# Single substitutions in a nanobody modeled against a DUF86 domain-containing protein

Target, a DUF86 domain-containing protein from Eubacteriales: MPRIEDSERDINIISHILDYCRDIETTHAEFSRSKEKFFLTRTYQNAVGMCVLQIGELVKHLSPAFTKAHPSIDWRSAARARDIYAHHYGRMDFEIAWETATTVIDELTAFCEEYLS

Starting nanobody (VHH): EVQLVESGGGLVQPGGSLRLSCAASGFAFYRYPMSWVRQAPGKGLEWVSYISPGGGNINYADSVKGRFTISRDNSKNTLYLQMNSLRAEDTASYYCARISYVSGEFSVWGQGTLVTVSS

Modelled complex:
């Protein structure tokens, strides 16, 4: 069973993840959630990328008990999302980056909202 | 209030077609995978089809492959099931269902819509 400290810490992590997810949604709204604009607009990429990197780091700090208890989310992919954006300096796979910014974030947002409600 | 409302059921002859709709409200429909599940009279629940939130990953039960097509319109918060080449064994109440990301189980159901395939 998880310790009280781990449960409290996991709740705080989930809350911060949700904050970054909502920042991504705000960014999407500013650019009309346009895949084309995402491919062409470095400020759009950078705003989303900062949030994705923070989310990935936060996910790494979730307790193993938490991630095992919630297999509906691919926590490993969420934690490794930063690797997709790490190619930002040389070569970025924009298709995968867009999938992360939309599908993965949508699922994670839904999870966080359910969990914290 | 989270709700799913199915419609489009009815009486149809074998070989016929029906299109079911599921209207979703009270939650961010576009973020959730959705499924169709059916229950034949006096039988248990049978999973029919699945569609991912963006529509890019679709699966069917073997019993309906090639005859049924699941789709969604996220701008209208609506899930669809196109049923072609209907057979008597497709007679059932059809439910759309949403998982809980927290539990991983189907946690939100509609009231169902009855499909009867009979001559």
């Amino acid at each position: 069973m998880p310790r009280i400290e781990d449960s409290e810490r996991d709740i705080n992590i989930i809350s911060h993840i949700l904050d970054y997810c909502r920042d991504i949604e705000t960014t999407h709204a500013e650019f009309s959630r346009s895949k084309e604009k995402f491919f062409l607009t470095r400020t759009y990429q950078n705003a989303v990328g900062m949030c994705v990197l923070q989310i990935g780091e936060l996910v790494k700090h979730l307790s193993p008990a938490f991630t095992k208890a919630h297999p509906s989310i691919d926590w490993r992919s969420a934690a490794r999302a930063r690797d997709i954006y790490a190619h930002h300096y040389g070569r970025m796979d924009f298709e995968i980056a867009w999938e992360t910014a939309t599908t993965v974030i949508d699922e994670l947002t839904a999870f966080c909202e359910e969990y914290l409600s | 209030e989270v709700q799913l409302v199915e419609s489009g059921g009815g009486l149809v002859q074998p070989g016929g077609s029906l299109r079911l709709s599921c209207a979703a409200s009270g939650f961010a429909f576009y973020r959730y995978p959705m499924s169709w599940v059916r229950q034949a009279p006096g039988k248990g629940l049978e999973w029919v089809s699945y569609i991912s939130p963006g529509g890019g990953n679709i699966n069917y039960a073997d019993s309906v492959k090639g005859r049924f097509t699941i789709s969604r319109d996220n701008s209208k918060n609506t899930l669809y099931l196109q049923m072609n080449s209907l057979r008597a064994e497709d007679t059932a109440s059809y439910y759309c269902a949403r998982i809980s990301y927290v539990s991983g189980e189907f946690s939100v159901w509609g009231q169902g819509t009855l499909v009867t395939v009979s001559s």

The site comprised the target's helical residues Glu25, Asp106, Glu107, Thr109, Ala110, Phe111, Glu113, Glu114 and Tyr115, and its loop residues His70, Ser72 and Ile73. The nanobody approached this largely acidic surface with CDR1 and CDR3. Numbering is sequential along each chain, not by an antibody scheme.

All structures and outcomes were computed, and none was measured in an assay. Each design made one substitution in the reference, the best sequence up to that point, and was compared with it.

Design 1. The variant changing proline 53 to alanine in CDR2 behaved in the model as a compromised binder. Pro53 had only grazed target Glu107, and alanine made no stable contact. So marginal a contact explained little, and proline may instead have helped by stiffening the loop.

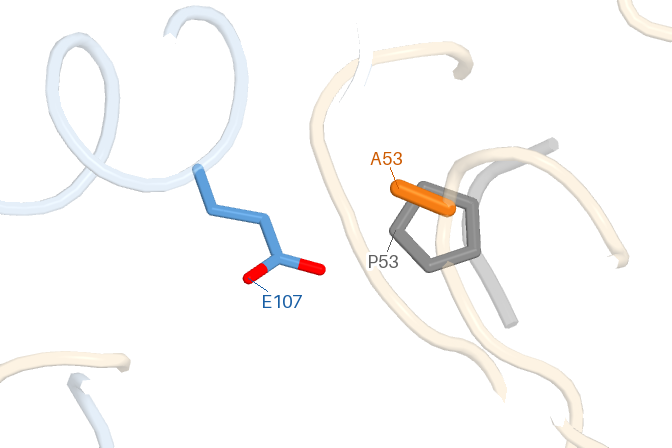
Proline 53 to alanine near target Glu107, with the old side chain in gray, the new one in orange and target residues in blue. These views use one predicted model apiece and draw its polar contacts as dashes; the discussion ignores those that don't recur across predictions.

Design 2. With tyrosine 32 changed to asparagine in CDR1, predicted engagement of the target was severely impaired. Tyr32 had lain against target Ala110 and Glu114 and hydrogen-bonded to the latter, whereas the variant could not be placed reliably. Asparagine can also form hydrogen bonds, but probably lacked the reach and broad surface of the tyrosine ring.

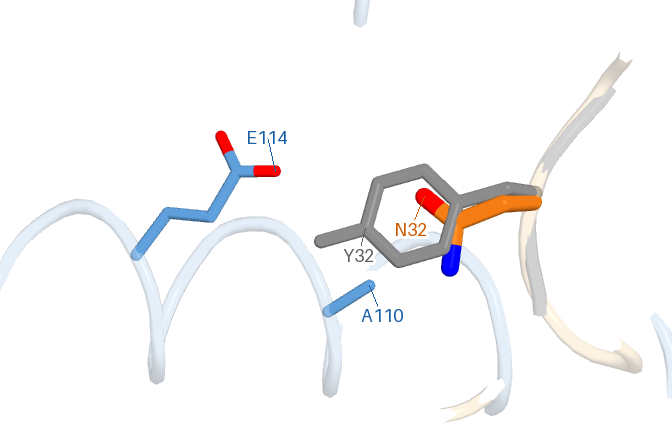
Tyrosine 32 to asparagine, overlaid on the reference pose, with target Ala110 and Glu114.

Design 3. Changing alanine 28 to threonine in CDR1 appeared to leave modeled binding essentially unaffected. Neither residue made a persistent contact with the target, so the added hydroxyl and methyl groups presumably had little to act on. Alanine was retained.

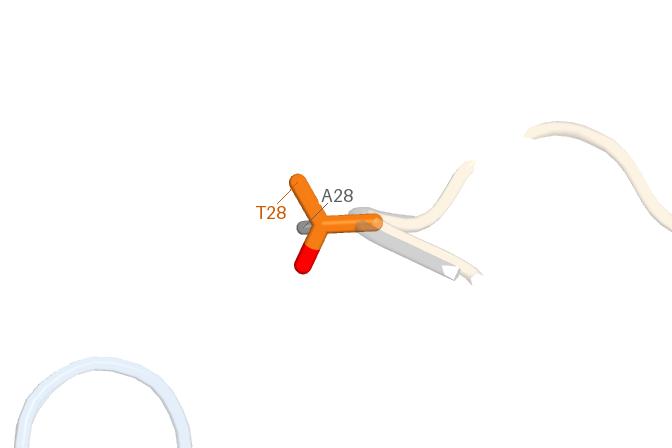
Alanine 28 to threonine, with no target residue near enough to be drawn.

Design 4. On changing isoleucine 99 to tyrosine in CDR3, binding was expected to increase relative to the reference. Ile99 had just brushed target Glu114, whereas tyrosine rested against Ser72 in the target loop. Binder Tyr101 lost its packing on target Ile73, and binder Val102 its backbone hydrogen bond to target His70, but the new ring contact apparently outweighed both. This design became the reference.

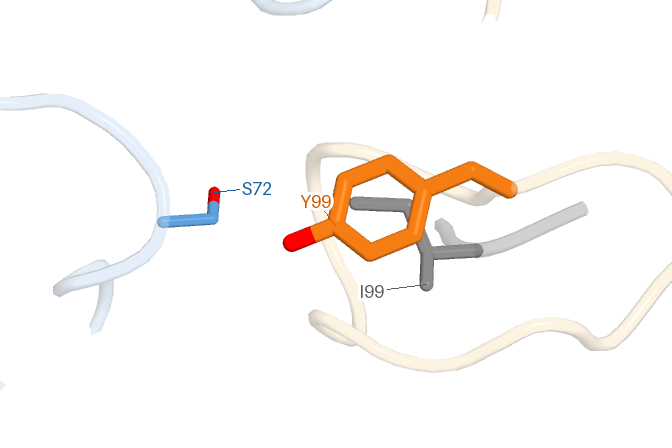
Isoleucine 99 to tyrosine, with target Ser72.

Design 5. The binder with tyrosine 101 changed to leucine in CDR3 was predicted to engage the target far less tightly than the reference. Tyr101 had packed against target Glu107, Ala110 and Phe111, while its backbone hydrogen-bonded to target Ser72 and Glu114. Leucine gave no dependable binding mode, suggesting that hydrophobicity alone could not replace a large, flat ring.

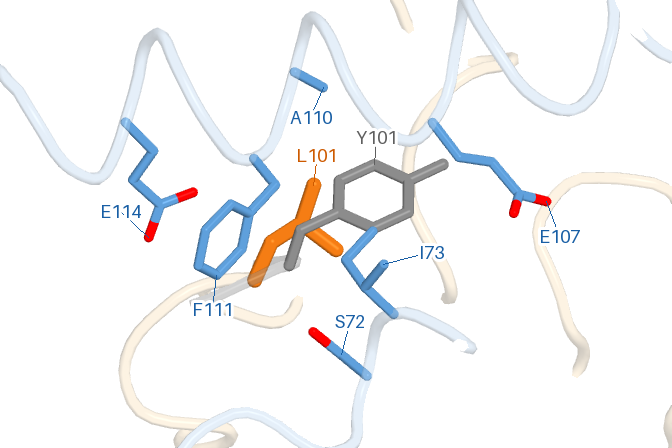
Tyrosine 101 to leucine, with target residues including Glu107, Ala110 and Phe111.

Design 6. The variant changing tyrosine 101 to lysine was modeled as a badly compromised binder. The tyrosine's packing and backbone hydrogen bonds gave way to an uncertain placement. A positive charge might seem suited to the nearby target glutamates, but a thin, flexible chain was probably a poor match for target Ala110 and Phe111.

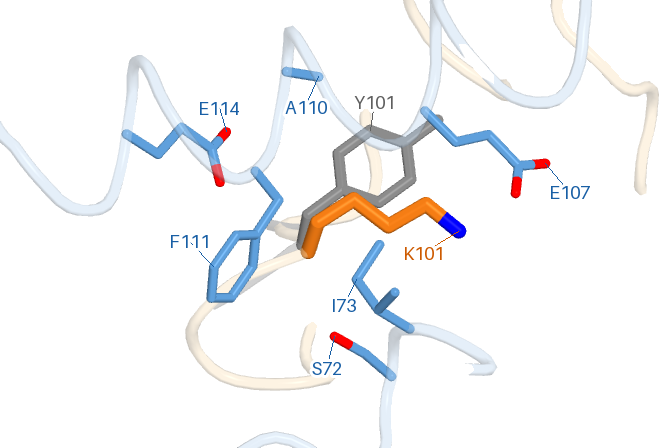
Tyrosine 101 to lysine, with target residues including Glu107, Phe111 and Glu114.

Design 7. When CDR3 took on the substitution valine 102 to proline, computed engagement was greatly impaired. Val102 had packed against target Phe111, Glu114 and Tyr115, with a backbone hydrogen bond to Glu114. Proline kept the first two contacts but lost Tyr115 and the hydrogen bond. Its ring removes the backbone amide hydrogen and restricts loop geometry, either of which may have contributed.

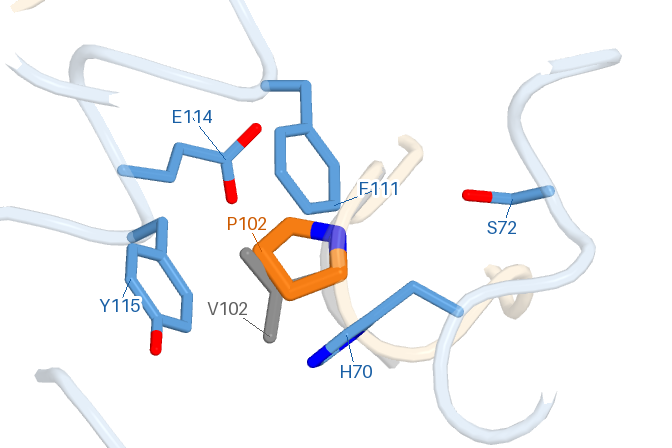
Valine 102 to proline, with target residues including Phe111, Glu114 and Tyr115.

Design 8. Modeling tyrosine 101 to asparagine indicated a large loss of binding. No convincing arrangement with the target emerged, and the short amide seemed unable to cover the surface that tyrosine had occupied. Aliphatic, charged and polar replacements had thus fared alike, pointing to the ring's size and shape as the likely requirement.

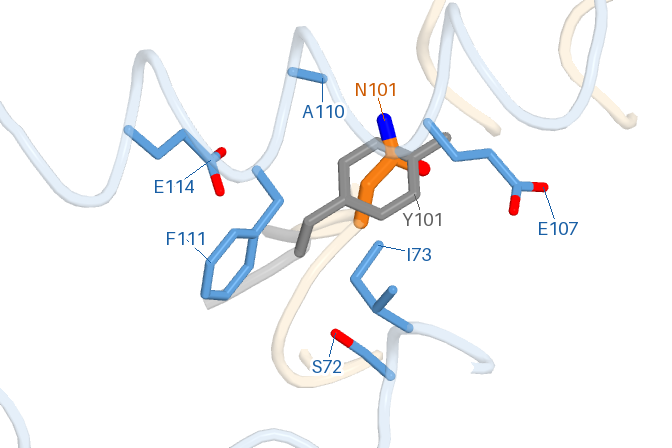
Tyrosine 101 to asparagine, overlaid on the reference pose, with target residues including Glu107, Ala110 and Phe111.

Design 9. With valine 102 changed to phenylalanine, binding was expected to fall well below that of the reference. Phenylalanine still touched target Glu114 and Tyr115 and reached His70, but lost the packing on Phe111 and the backbone hydrogen bond to Glu114. The ring was probably too bulky to sit where valine had.

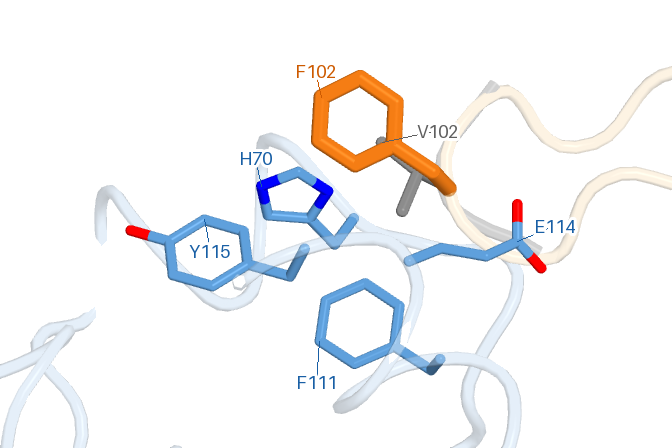
Valine 102 to phenylalanine, with target His70, Phe111, Glu114 and Tyr115.

Design 10. The binder with arginine 31 changed to lysine in CDR1 engaged the target more tightly than the reference in the prediction. Arg31 had formed salt bridges with target Glu25, Asp106 and Glu113. Lysine kept those to the two glutamates, along with the packing on target Asp106, Thr109 and Ala110. Having one salt bridge fewer did not explain the gain, although the smaller charged group may have fitted more easily. This design became the reference, carrying Lys31 and Tyr99.

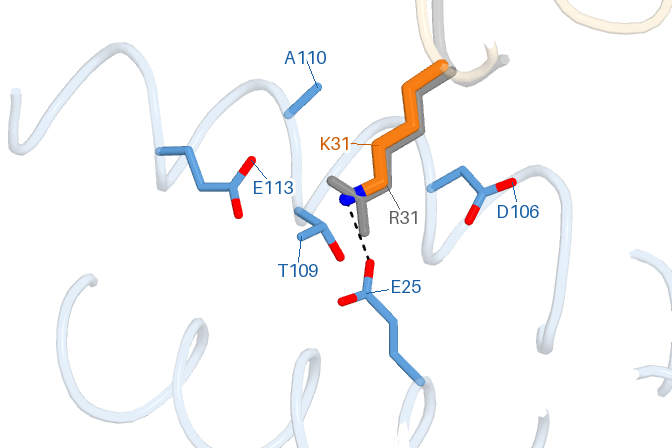
Arginine 31 to lysine, with target Glu25, Asp106, Thr109, Ala110 and Glu113.

Design 11. The variant changing valine 102 to histidine behaved computationally as a much poorer binder. Valine had nestled against target Phe111, Glu114 and Tyr115, whereas the histidine variant could not be positioned with confidence. As with phenylalanine, a ring seemed ill suited to this spot, and polarity may have added to the cost.

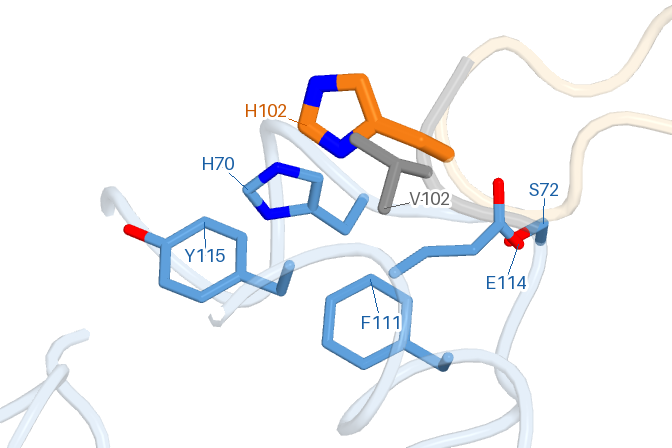
Valine 102 to histidine, overlaid on the reference pose, with target residues including Phe111, Glu114 and Tyr115.

Design 12. Once tyrosine 99 was changed to leucine, predicted engagement was strongly impaired. The packing on target Ser72 disappeared, and target Glu114 lost both its contact with binder Tyr32 and its salt bridge with binder Arg98. Binder Tyr30 gained packing on target Asp106, and binder Val102 a backbone hydrogen bond to target His70, apparently without compensating.

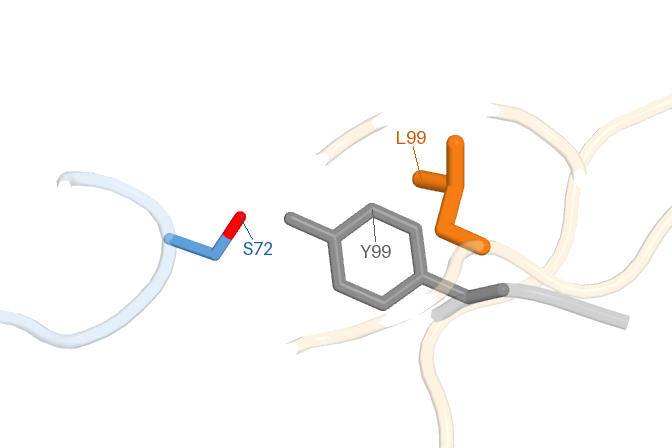
Tyrosine 99 to leucine, with target Ser72.

Design 13. Changing tyrosine 99 to methionine appeared to weaken modeled binding considerably. Methionine only skimmed target Ser72, although binder Tyr101 regained its contact with target Ile73. Isoleucine, leucine and methionine had all failed to pack firmly on Ser72, suggesting that the broad tyrosine ring was what suited this position.

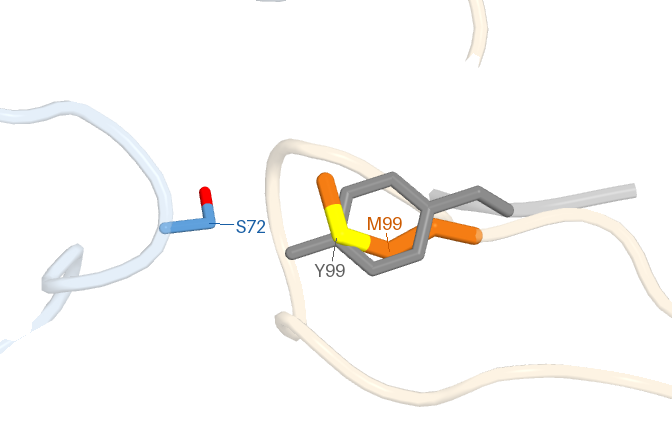
Tyrosine 99 to methionine, with target Ser72.

Design 14. On changing arginine 98 to serine at the base of CDR3, binding was expected to decrease sharply. Arg98 had formed a salt bridge with target Glu114, and serine made no lasting target contact. Short and neutral, it presumably could neither reach that carboxylate nor offset its charge.

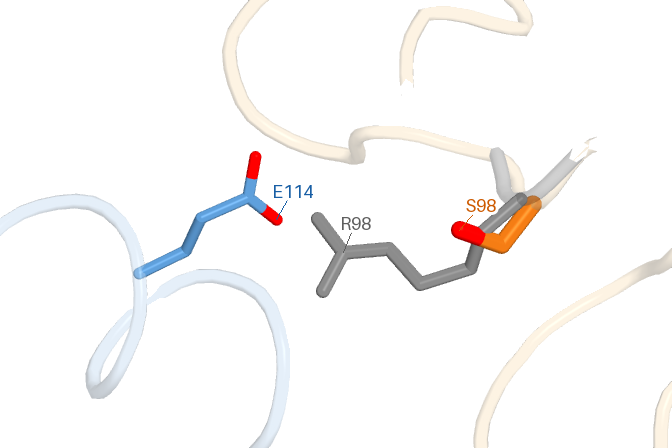
Arginine 98 to serine, with target Glu114.

Design 15. The binder with valine 102 changed to proline, this time in the Lys31 background, was predicted to engage the target much less tightly than the reference. Proline kept valine's packing on target Phe111, Glu114 and Tyr115 and added a backbone hydrogen bond to His70. The contacts therefore did not explain the result, and a constraint on loop shape was a plausible cause in both proline designs.

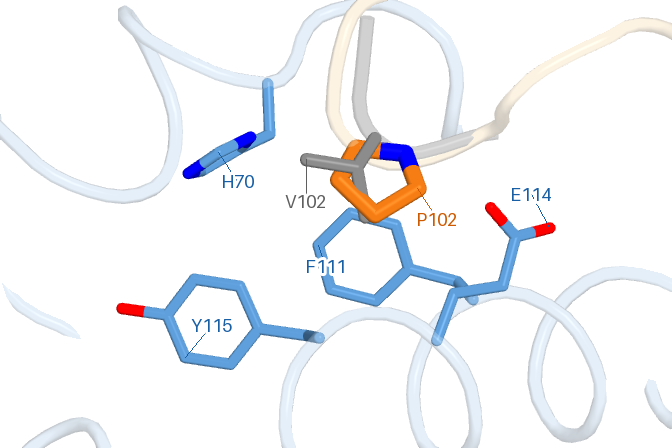
Valine 102 to proline, with target His70, Phe111, Glu114 and Tyr115.

Design 16. The variant changing tyrosine 32 to histidine was computed to be a severely compromised binder. Histidine lost tyrosine's hold on target Ala110 and Glu114, and the nanobody shifted. Binder Lys31 lost its salt bridge to target Glu25 and its packing on Asp106 and Ala110. New hydrogen bonds joined binder Asn57 to target Glu107 and binder Tyr99 to target Ser72, which binder Tyr101 now also packed against. Like asparagine, histidine seemed too small or too polar to seat CDR1.

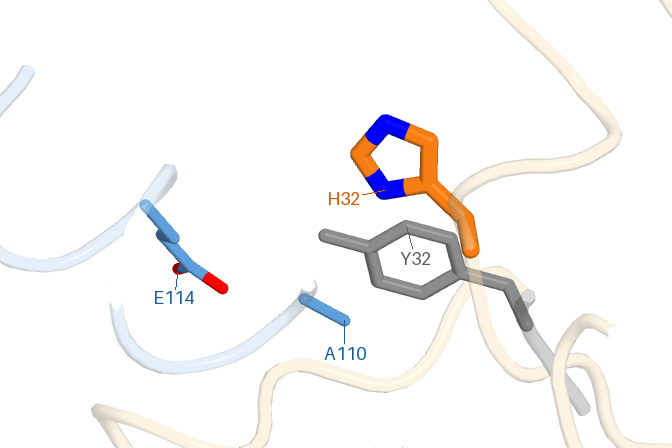
Tyrosine 32 to histidine, with target Ala110 and Glu114.

Design 17. With lysine 31 changed to histidine, modeled engagement was heavily impaired. Histidine preserved the packing on target Asp106, Thr109 and Ala110, but the salt bridges to Glu25 and Glu113 gave way to a hydrogen bond with Glu25. Histidine is shorter and mostly neutral at physiological pH, so the loss probably reflected a need for positive charge within reach of these glutamates.

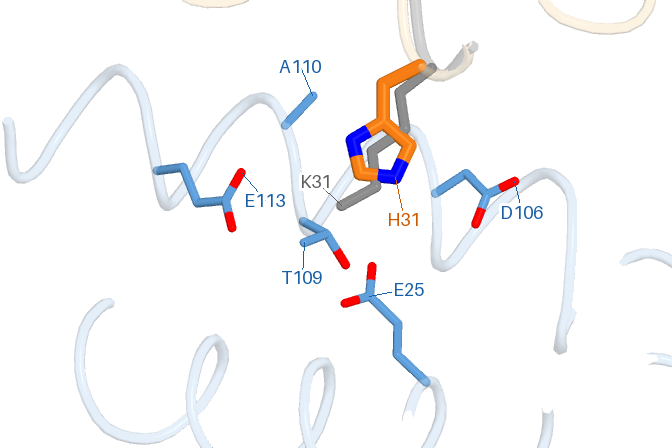
Lysine 31 to histidine, with target Glu25, Asp106, Thr109, Ala110 and Glu113.

The best overall was design 10, combining isoleucine 99 to tyrosine with arginine 31 to lysine. It was predicted to bind far better than the starting nanobody, with moderate confidence in the modeled interface.

Final nanobody: EVQLVESGGGLVQPGGSLRLSCAASGFAFYKYPMSWVRQAPGKGLEWVSYISPGGGNINYADSVKGRFTISRDNSKNTLYLQMNSLRAEDTASYYCARYSYVSGEFSVWGQGTLVTVSS

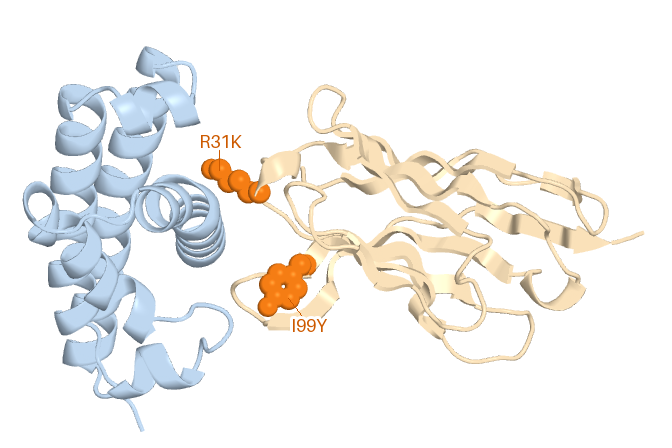
The final complex, with the target in pale blue, the binder in pale orange and the substituted side chains as orange spheres.

For this target, the predictions favored positive charges facing the acidic helices, together with closely fitted packing. Binder position 31 called for a long cation, lysine more than arginine, between target Glu25 and Glu113. Target Glu114 acted as a hub, with a salt bridge from binder Arg98 and hydrogen bonds from binder Ser100, which was not varied, and the Tyr101 backbone. Tyrosine was preferred at three binder positions: 32 against target Ala110 and Glu114, 99 against Ser72, and 101 against Glu107, Ala110 and Phe111. Binder position 102 favored the compact valine beside target Phe111 and Tyr115. Away from the main contacts, binder position 28 tolerated threonine, while position 53 was better left as proline. The predictions argued against removing the charge at 31 or 98, replacing those tyrosines with smaller or nonaromatic residues, and putting proline or an aromatic ring at 102.